Editing a minibinder against a bacterial amino-acid acetyltransferase

The starting design is a 67-residue, three-helix minibinder that rests mainly on its third helix against the target, a bacterial amino-acid acetyltransferase (possibly a single domain of it).

Target sequence: MRRARPEDLPAVLELLEQAALPRRGVEQHLGHFLLEFDGATLVGCAGLEVYGDAGLLRSVAVRPEYRSRGVAGRLVGALLEQARRQGLKSLSLLTTTAEGYFPRYGFARVAREQLPPALYASEEFRGACPEGAVALHLTLG

Starting binder sequence: SAEENQALFKELLAEFKAFIKENPLDEEEYRKAAEAMVNAKGVQEALMFDYIVDKMLELAREEKRRR

Backbone model:
């Protein structure tokens, strides 16, 4: 597992396309993405966007043949550790699929207006995320 | 939608619970069966996939402890 480099962008975008996840904003925030490889093959990613002291978790994707092998959990866990080391005060995300997954890390469902306003500048909030997505929030302490 | 995904989750758990009662298997065999059932429902999102499979396997472990 390592941070993404600029040369990883094509592989990350391909993985997100295969997972039917948004690609807007990925390039601007690529330096905060974590990647997992099997040999030379990119098998999973998880993204973080930083807005002041607030983080937006996005783009958790794992190749189908690597699912239920702990890849997603390792990536999300490492992003949480990274967010704490960087001094972020919160992590948030919008999701239609993973509401049941994140409570294991202490995330709670909140109304979107309860999220840090700095996140509204993100592509996800400006229309990239599907209507009907729920907001999840974690205070880091 | 989140509501549709919750309904799918409950359906998968109920189906797997019935499967466990009829099929005494080891944990690896239950994992393969759970993965196949989740795949057959078209679940493509990695975190949702992992969450559902983990919950299905918890049911199998609970059933084994009651025997």
């Amino acid at each position: 597992m390592r941070r993404a480099r600029p040369e990883d962008l094509p592989a990350v975008l391909e993985l997100l396309e295969q997972a039917a996840l948004p690609r807007r904003g990925v390039e601007q925030h690529l330096g905060h993405f974590l990647l997992e490889f099997d040999g030379a093959t990119l098998v999973g990613c998880a993204g973080l966007e930083v807005y002041g002291d607030a983080g937006l978790l996005r783009s958790v994707a794992v190749r189908p043949e690597y699912r239920s092998r702990g890849v997603a959990g390792r990536l999300v866990g490492a992003l949480l550790e990274q967010a704490r080391r960087q001094g972020l005060k919160s992590l948030s995300l919008l999701t239609t699929t993973a509401e049941g997954y994140f409570p294991r890390y202490g995330f709670a469902r909140v109304a979107r207006e309860q999220l840090p306003p700095a996140l509204y500048a993100s592509e996800e909030f400006r229309g990239a995320c599907p209507e009907g997505a729920v907001a999840l929030h974690l205070t880091l302490g | 939608s989140a509501e549709e995904n919750q309904a799918l989750f409950k359906e998968l758990l109920a189906e797997f619970k019935a499967f466990i009662k009829e099929n005494p298997l080891d944990e690896e065999e239950y994992r393969k069966a759970a993965e196949a059932m989740v795949n057959a429902k078209g679940v493509q999102e990695a975190l949702m996939f992992d969450y559902i499979v983990d919950k299905m396997l918890e049911l199998a472990r609970e059933e084994k402890r009651r025997r």

All structures here are computed, and each effect comes from comparing predicted interfaces, not from measurement.

On the binder's third helix, L47 sits among the target's V60, A72, A98, Y101 and F102. Around it, binder A46 touches target V62, M48 touches target T97, F49 lies against target R67, and Y51 covers target G100 and Y101. Binder D50 hydrogen-bonds to the backbone of target S68, and D54 forms a salt bridge with target R104.

In the preceding binder loop, the Q44 backbone bonds to target R67 and E45 to target T97. From the second helix, R31 and E35 reach target S68, with E35 also pairing with target R69. From the first, N5 bonds to the backbone of target T96. Each round edits the baseline, meaning the best design so far.

Round 1 makes E45M, and predicted affinity is essentially unchanged. Methionine in this loop gives up the hydrogen bond to target T97 but still lies against it and also reaches target L21, while target R67 switches binder partners. The gains and losses may cancel, and the edit is not kept.

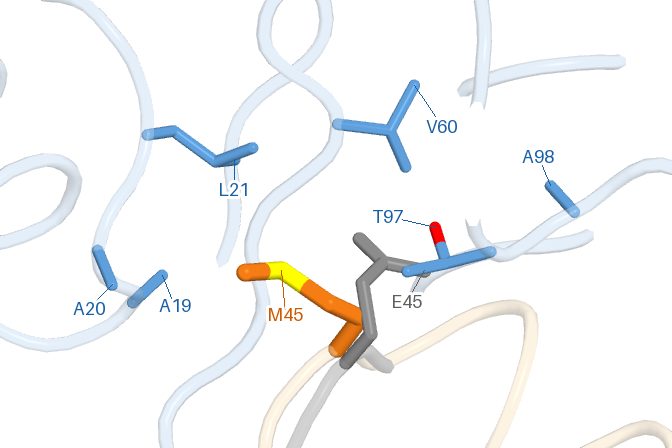
E45M, with the old side chain gray, the new one orange and target residues, including L21, V60 and T97, blue. These views use one predicted model apiece and draw its polar contacts as dashes; the description keeps to bonds found in a majority of the models.

Round 2, M48I/D50G, is predicted to destabilize the complex greatly. The variant cannot be placed reliably, so its contacts are unknown. Glycine removes the side chain that bonded to target S68 and tends to loosen helices, while isoleucine changes the shape facing target T97. Either could be responsible.

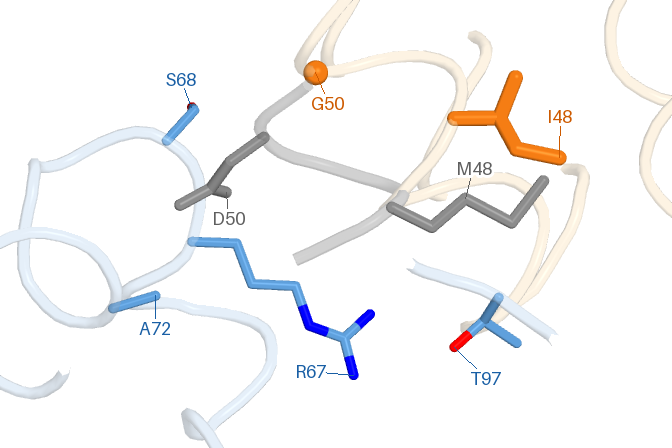
M48I/D50G laid onto the baseline's pose, near target R67, S68 and T97.

Round 3 combines E35P/L47V/M48I and is predicted to bind worse. No dependable pose emerges. Proline cannot keep the salt bridge to target R69 and may distort the second helix, and valine may underfill the hydrophobic pocket that binder L47 occupied, but the edits cannot be judged separately.

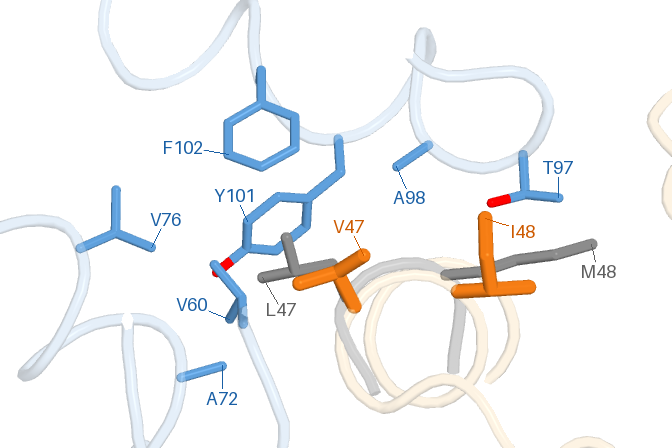
L47V and M48I beside target V60, T97, Y101 and F102.

With N5H/F49H/Y51L in round 4, predicted affinity is lower. The original residues met target T96, R67 and the G100/Y101 surface, respectively. Where their replacements sit is uncertain, so the loss could arise at any of these sites.

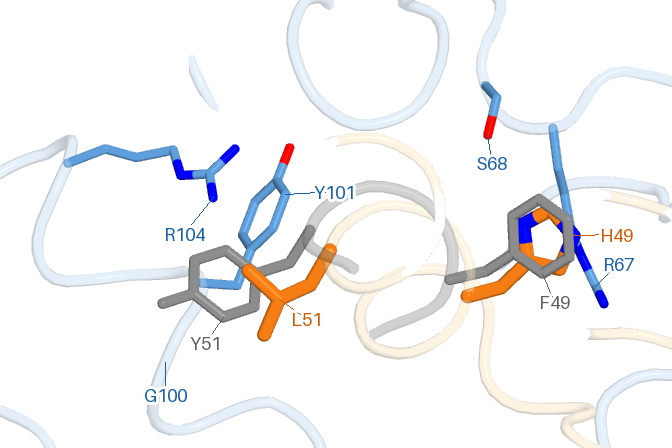
Y51L and F49H near target R67, G100 and Y101.

Round 5 makes R31S, which is predicted to improve binding. Arginine on the second helix bonded to the backbone of target S68, whereas serine makes no lasting contact. Binder E35 also loses its bond to S68, and target R67 trades the binder's Q44 backbone for N39 and the V43 backbone. A similar trade brought no gain in round 1, so a likelier explanation is the removal of positive charge near target R67 and R69. R31S enters the baseline.

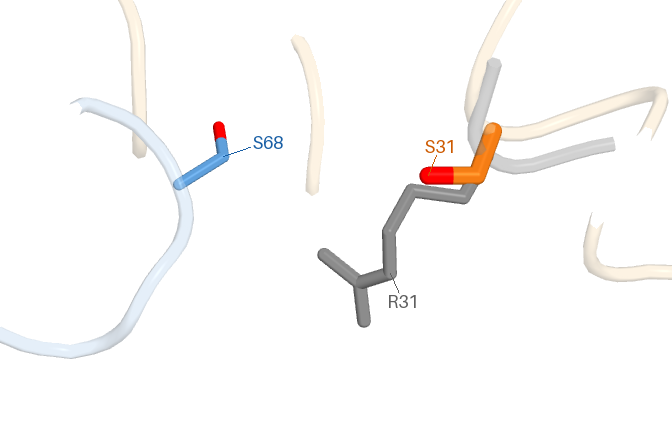
R31S beside target S68.

Round 6, A2V/N5S/A46Y, is predicted to impair binding severely, and the binder's position becomes uncertain. The small binder A46 fitted against target V62, where tyrosine may find no room. Shortening binder N5 could also cost its bond to target T96.

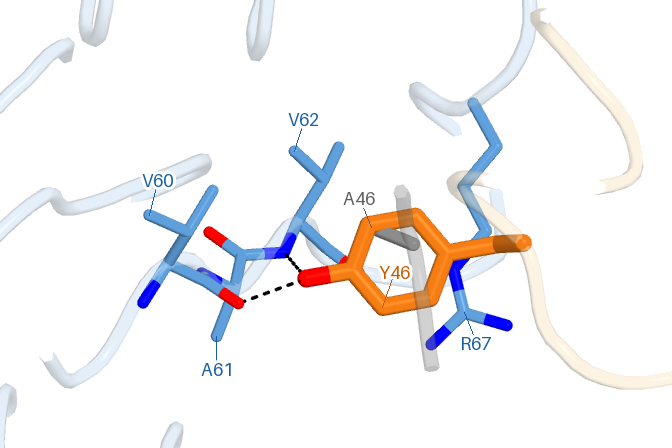
A46Y near target V60, V62 and R67.

In round 7, E35L/A46G/L47F gives much lower predicted affinity, with no trustworthy pose. Leucine cannot pair with target R69, glycine lacks the methyl group that touched target V62, and phenylalanine may be too bulky for the pocket beside target Y101 and F102. All are plausible causes.

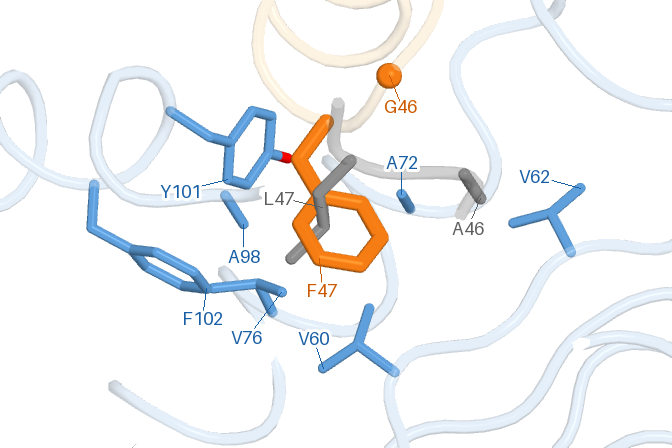
L47F and A46G among target V60, V62, Y101 and F102.

Round 8 makes M48K alone and is predicted to destabilize the complex strongly. Methionine lay against target T97, and lysine has a similar reach but ends in a charge. Its placement is unresolved, but the result suggests that this partly covered position suits a nonpolar side chain.

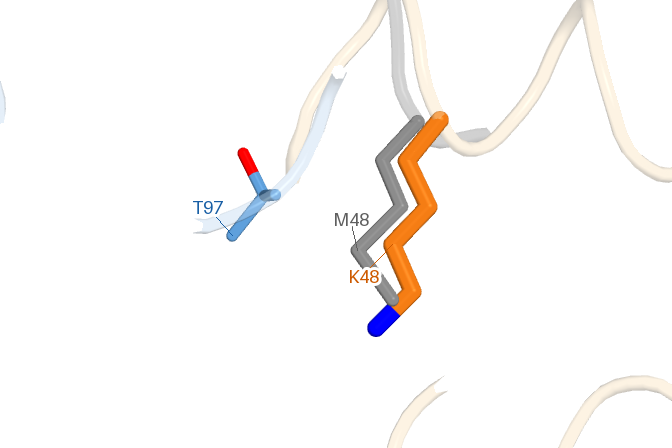
M48K beside target T97.

F49P, in round 9, is predicted to bind far worse. The ring that lay against target R67 is gone, and proline removes a backbone hydrogen-bond donor in the third helix. Without a reliable structure, lost packing and a distorted helix cannot be told apart.

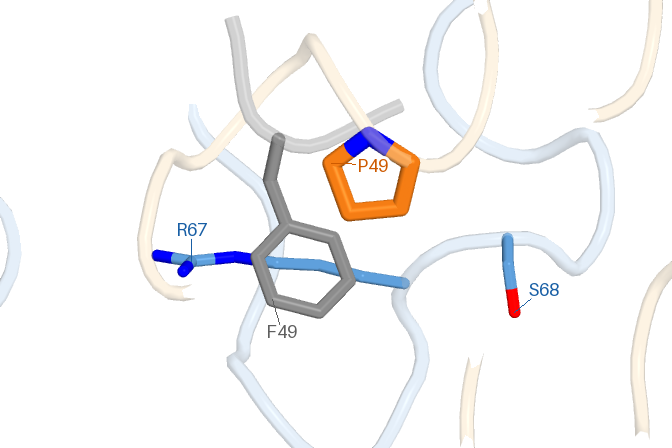
F49P near target R67 and S68.

Round 10 pairs D50N/V53L, and predicted affinity falls sharply. Binder D50 bonded to the backbone of target S68, a residue that binder V53 only grazed. The new contacts cannot be read, but neutral asparagine may be a poorer partner for that backbone, or leucine may crowd the target loop.

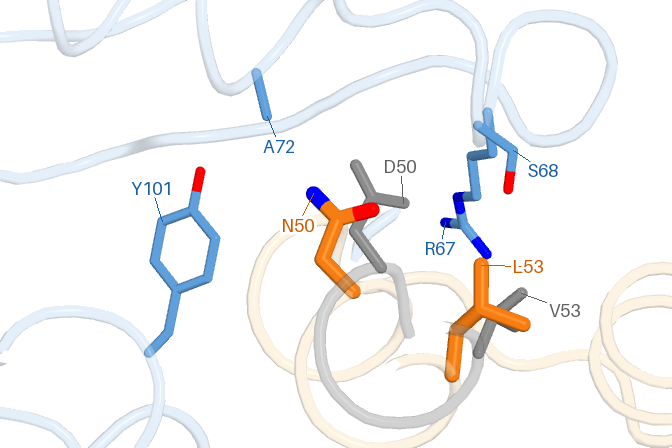
D50N/V53L near target R67, S68, A72 and Y101.

Round 11 makes S1K, which is predicted to impair binding greatly. The serine at the binder's N-terminus only brushed target T96, and the variant has no settled pose. The contacts do not explain so large an effect.

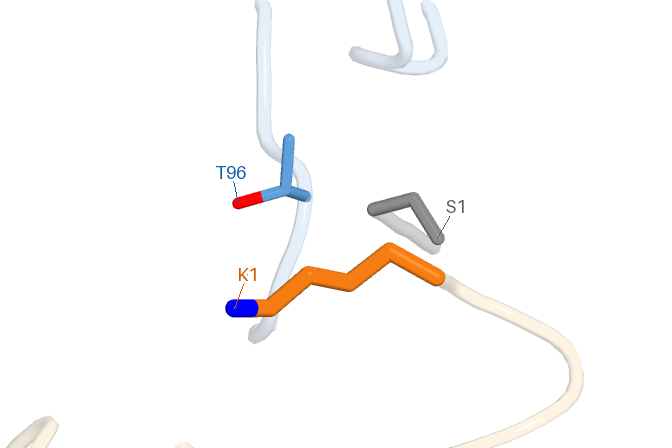
S1K beside target T96.

Round 12 makes A2H and is predicted to stabilize the complex. Alanine on the first helix scarcely reached target T96, G132 and V134. Histidine rests against T96 and V134 and hydrogen-bonds to target E99. Its ring offers both a flat surface and polar nitrogens, which seems to suit this mixed patch. A2H is carried forward.

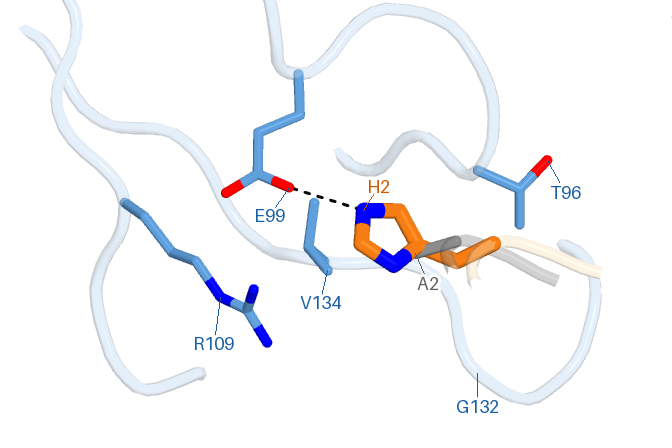
A2H among target T96, E99, G132 and V134.

With L47F/Y51F in round 13, the design is predicted to bind much worse and cannot be positioned with confidence. Y51F removes only a hydroxyl from the ring over target G100 and Y101, while L47F puts a rigid ring where leucine filled the pocket. Crowding there would fit round 7 too, although neither round isolates it.

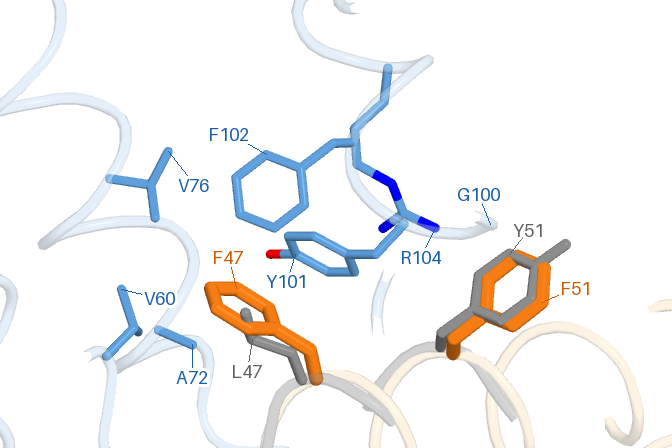
L47F/Y51F near target V60, G100, Y101 and F102.

Round 14 brings K10E/E45S, and predicted affinity is higher. Binder position 10 makes no persistent contact before or after. Serine at 45 keeps both the hydrogen bond and the packing with target T97, while target R67 regains the binder's Q44 backbone and releases N39. A shorter side chain may let the loop settle, though K10E could also contribute. Both edits join the baseline.

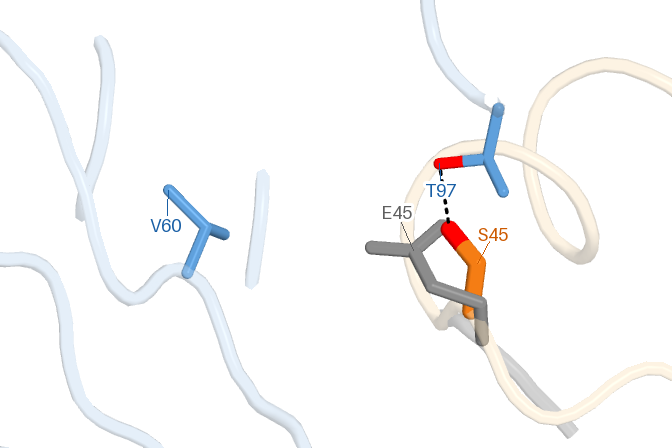
E45S beside target V60 and T97.

Round 15, Q44E, is predicted to destabilize the complex. The loop's backbone bond to target R67 survives, but binder A46 no longer touches that arginine. The added charge may shift the local fit, so an acid placed near an arginine is no automatic gain.

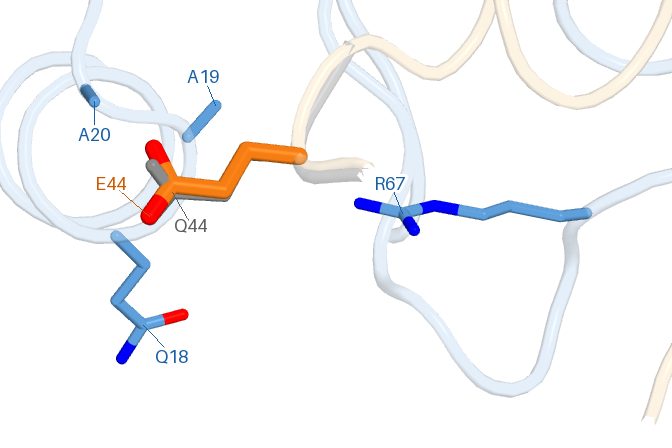
Q44E near target Q18, A19, A20 and R67.

In round 16, S31H leaves predicted affinity about level. Unlike serine, histidine bonds to target S68, and binder F49 also comes against that residue, but binder D50 loses a hydrogen bond to it. One partner seems simply to replace another, and the baseline keeps serine.

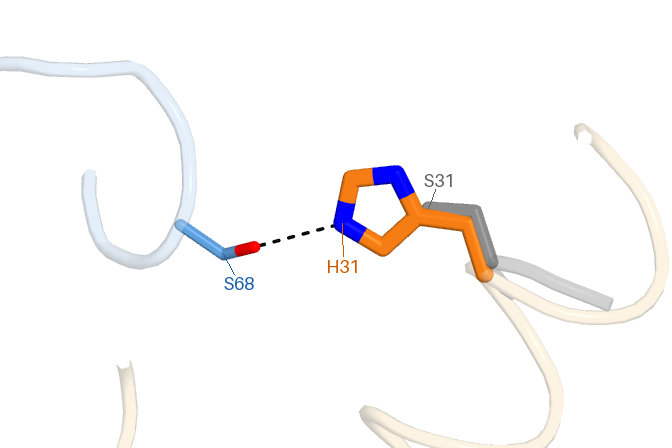
S31H beside target S68.

Round 17, H2A/S45E/M48R, is predicted to bind far worse, leaving no credible pose. It removes the histidine that engaged target T96, E99 and V134, restores the loop glutamate, and puts a charge where methionine met target T97. That charge recalls round 8, but the reversions may share the blame.

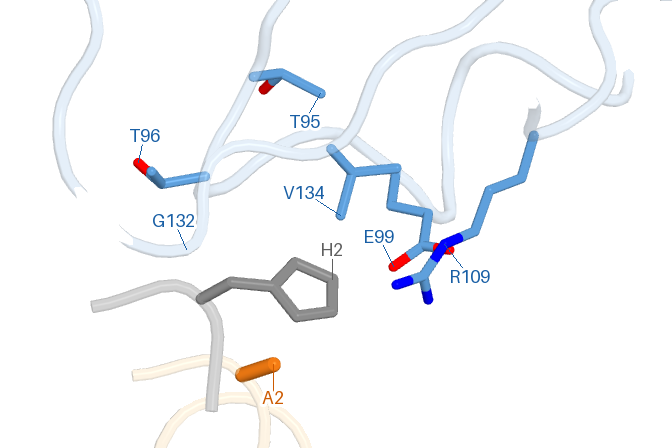
H2A near target T96, E99 and V134.

Round 18 makes A40K/Y51N/I52A and is predicted to improve binding. Asparagine at 51 gives up the tyrosine's contact with target G100, stays against Y101 and adds a hydrogen bond to target R104. Binder positions 40 and 52 have no regular contact with the target in either form. The new bond is the most visible explanation, though the other edits could alter how the helices sit together. All three are kept.

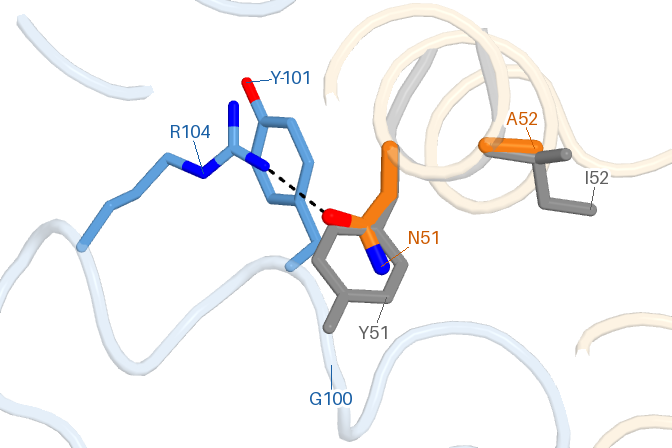
Y51N and I52A near target G100, Y101 and R104.

Round 19 tries S31H on this baseline, with no appreciable change in predicted affinity. As in round 16, histidine bonds to target S68 and binder F49 moves against it, while binder D50 gives up a bond there. Again the exchange appears even, and the edit is dropped.

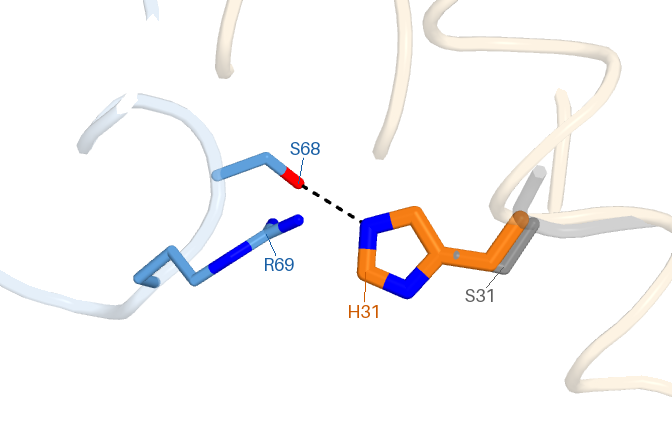
S31H near target S68 and R69.

The best design overall comes from round 18 and carries A2H/K10E/R31S/A40K/E45S/Y51N/I52A. It is predicted to bind far better than the starting design, and its interface is modelled with confidence.

Final binder sequence: SHEENQALFEELLAEFKAFIKENPLDEEEYSKAAEAMVNKKGVQSALMFDNAVDKMLELAREEKRRR

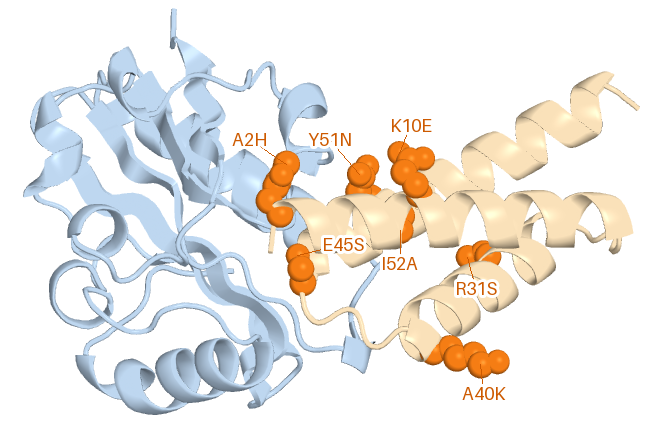
The whole final complex, with the target pale blue, the binder pale orange and side chains that differ from the start as orange spheres.

The predictions favor a closely fitted nonpolar core on the binder's third helix: small A46 against target V62 and R67, L47 in the pocket of target V60, A98, Y101 and F102, M48 against target T97, and F49 along target R67. Every variant that alters this stretch is predicted to bind worse, though only M48K and F49P are tested alone.

Around that core, they favor polar partners. Binder D50 bonds to target S68, N51 and D54 engage target R104, and E35 pairs with target R69. The binder loop offers the V43 and Q44 backbone to target R67 and a small hydroxyl, S45, to target T97. On the first helix, N5 holds the backbone of target T96, and H2 extends the interface to target E99 and V134. At binder position 31, serine or histidine fares better than arginine.

The predictions argue against lysine at binder positions 1 and 48, glutamate at 44 and proline at 49. Less certainly, because those edits come in groups, they also disfavor resizing A46 or L47, replacing the acids at 35 and 50, and introducing glycine or further prolines into the contacting helices.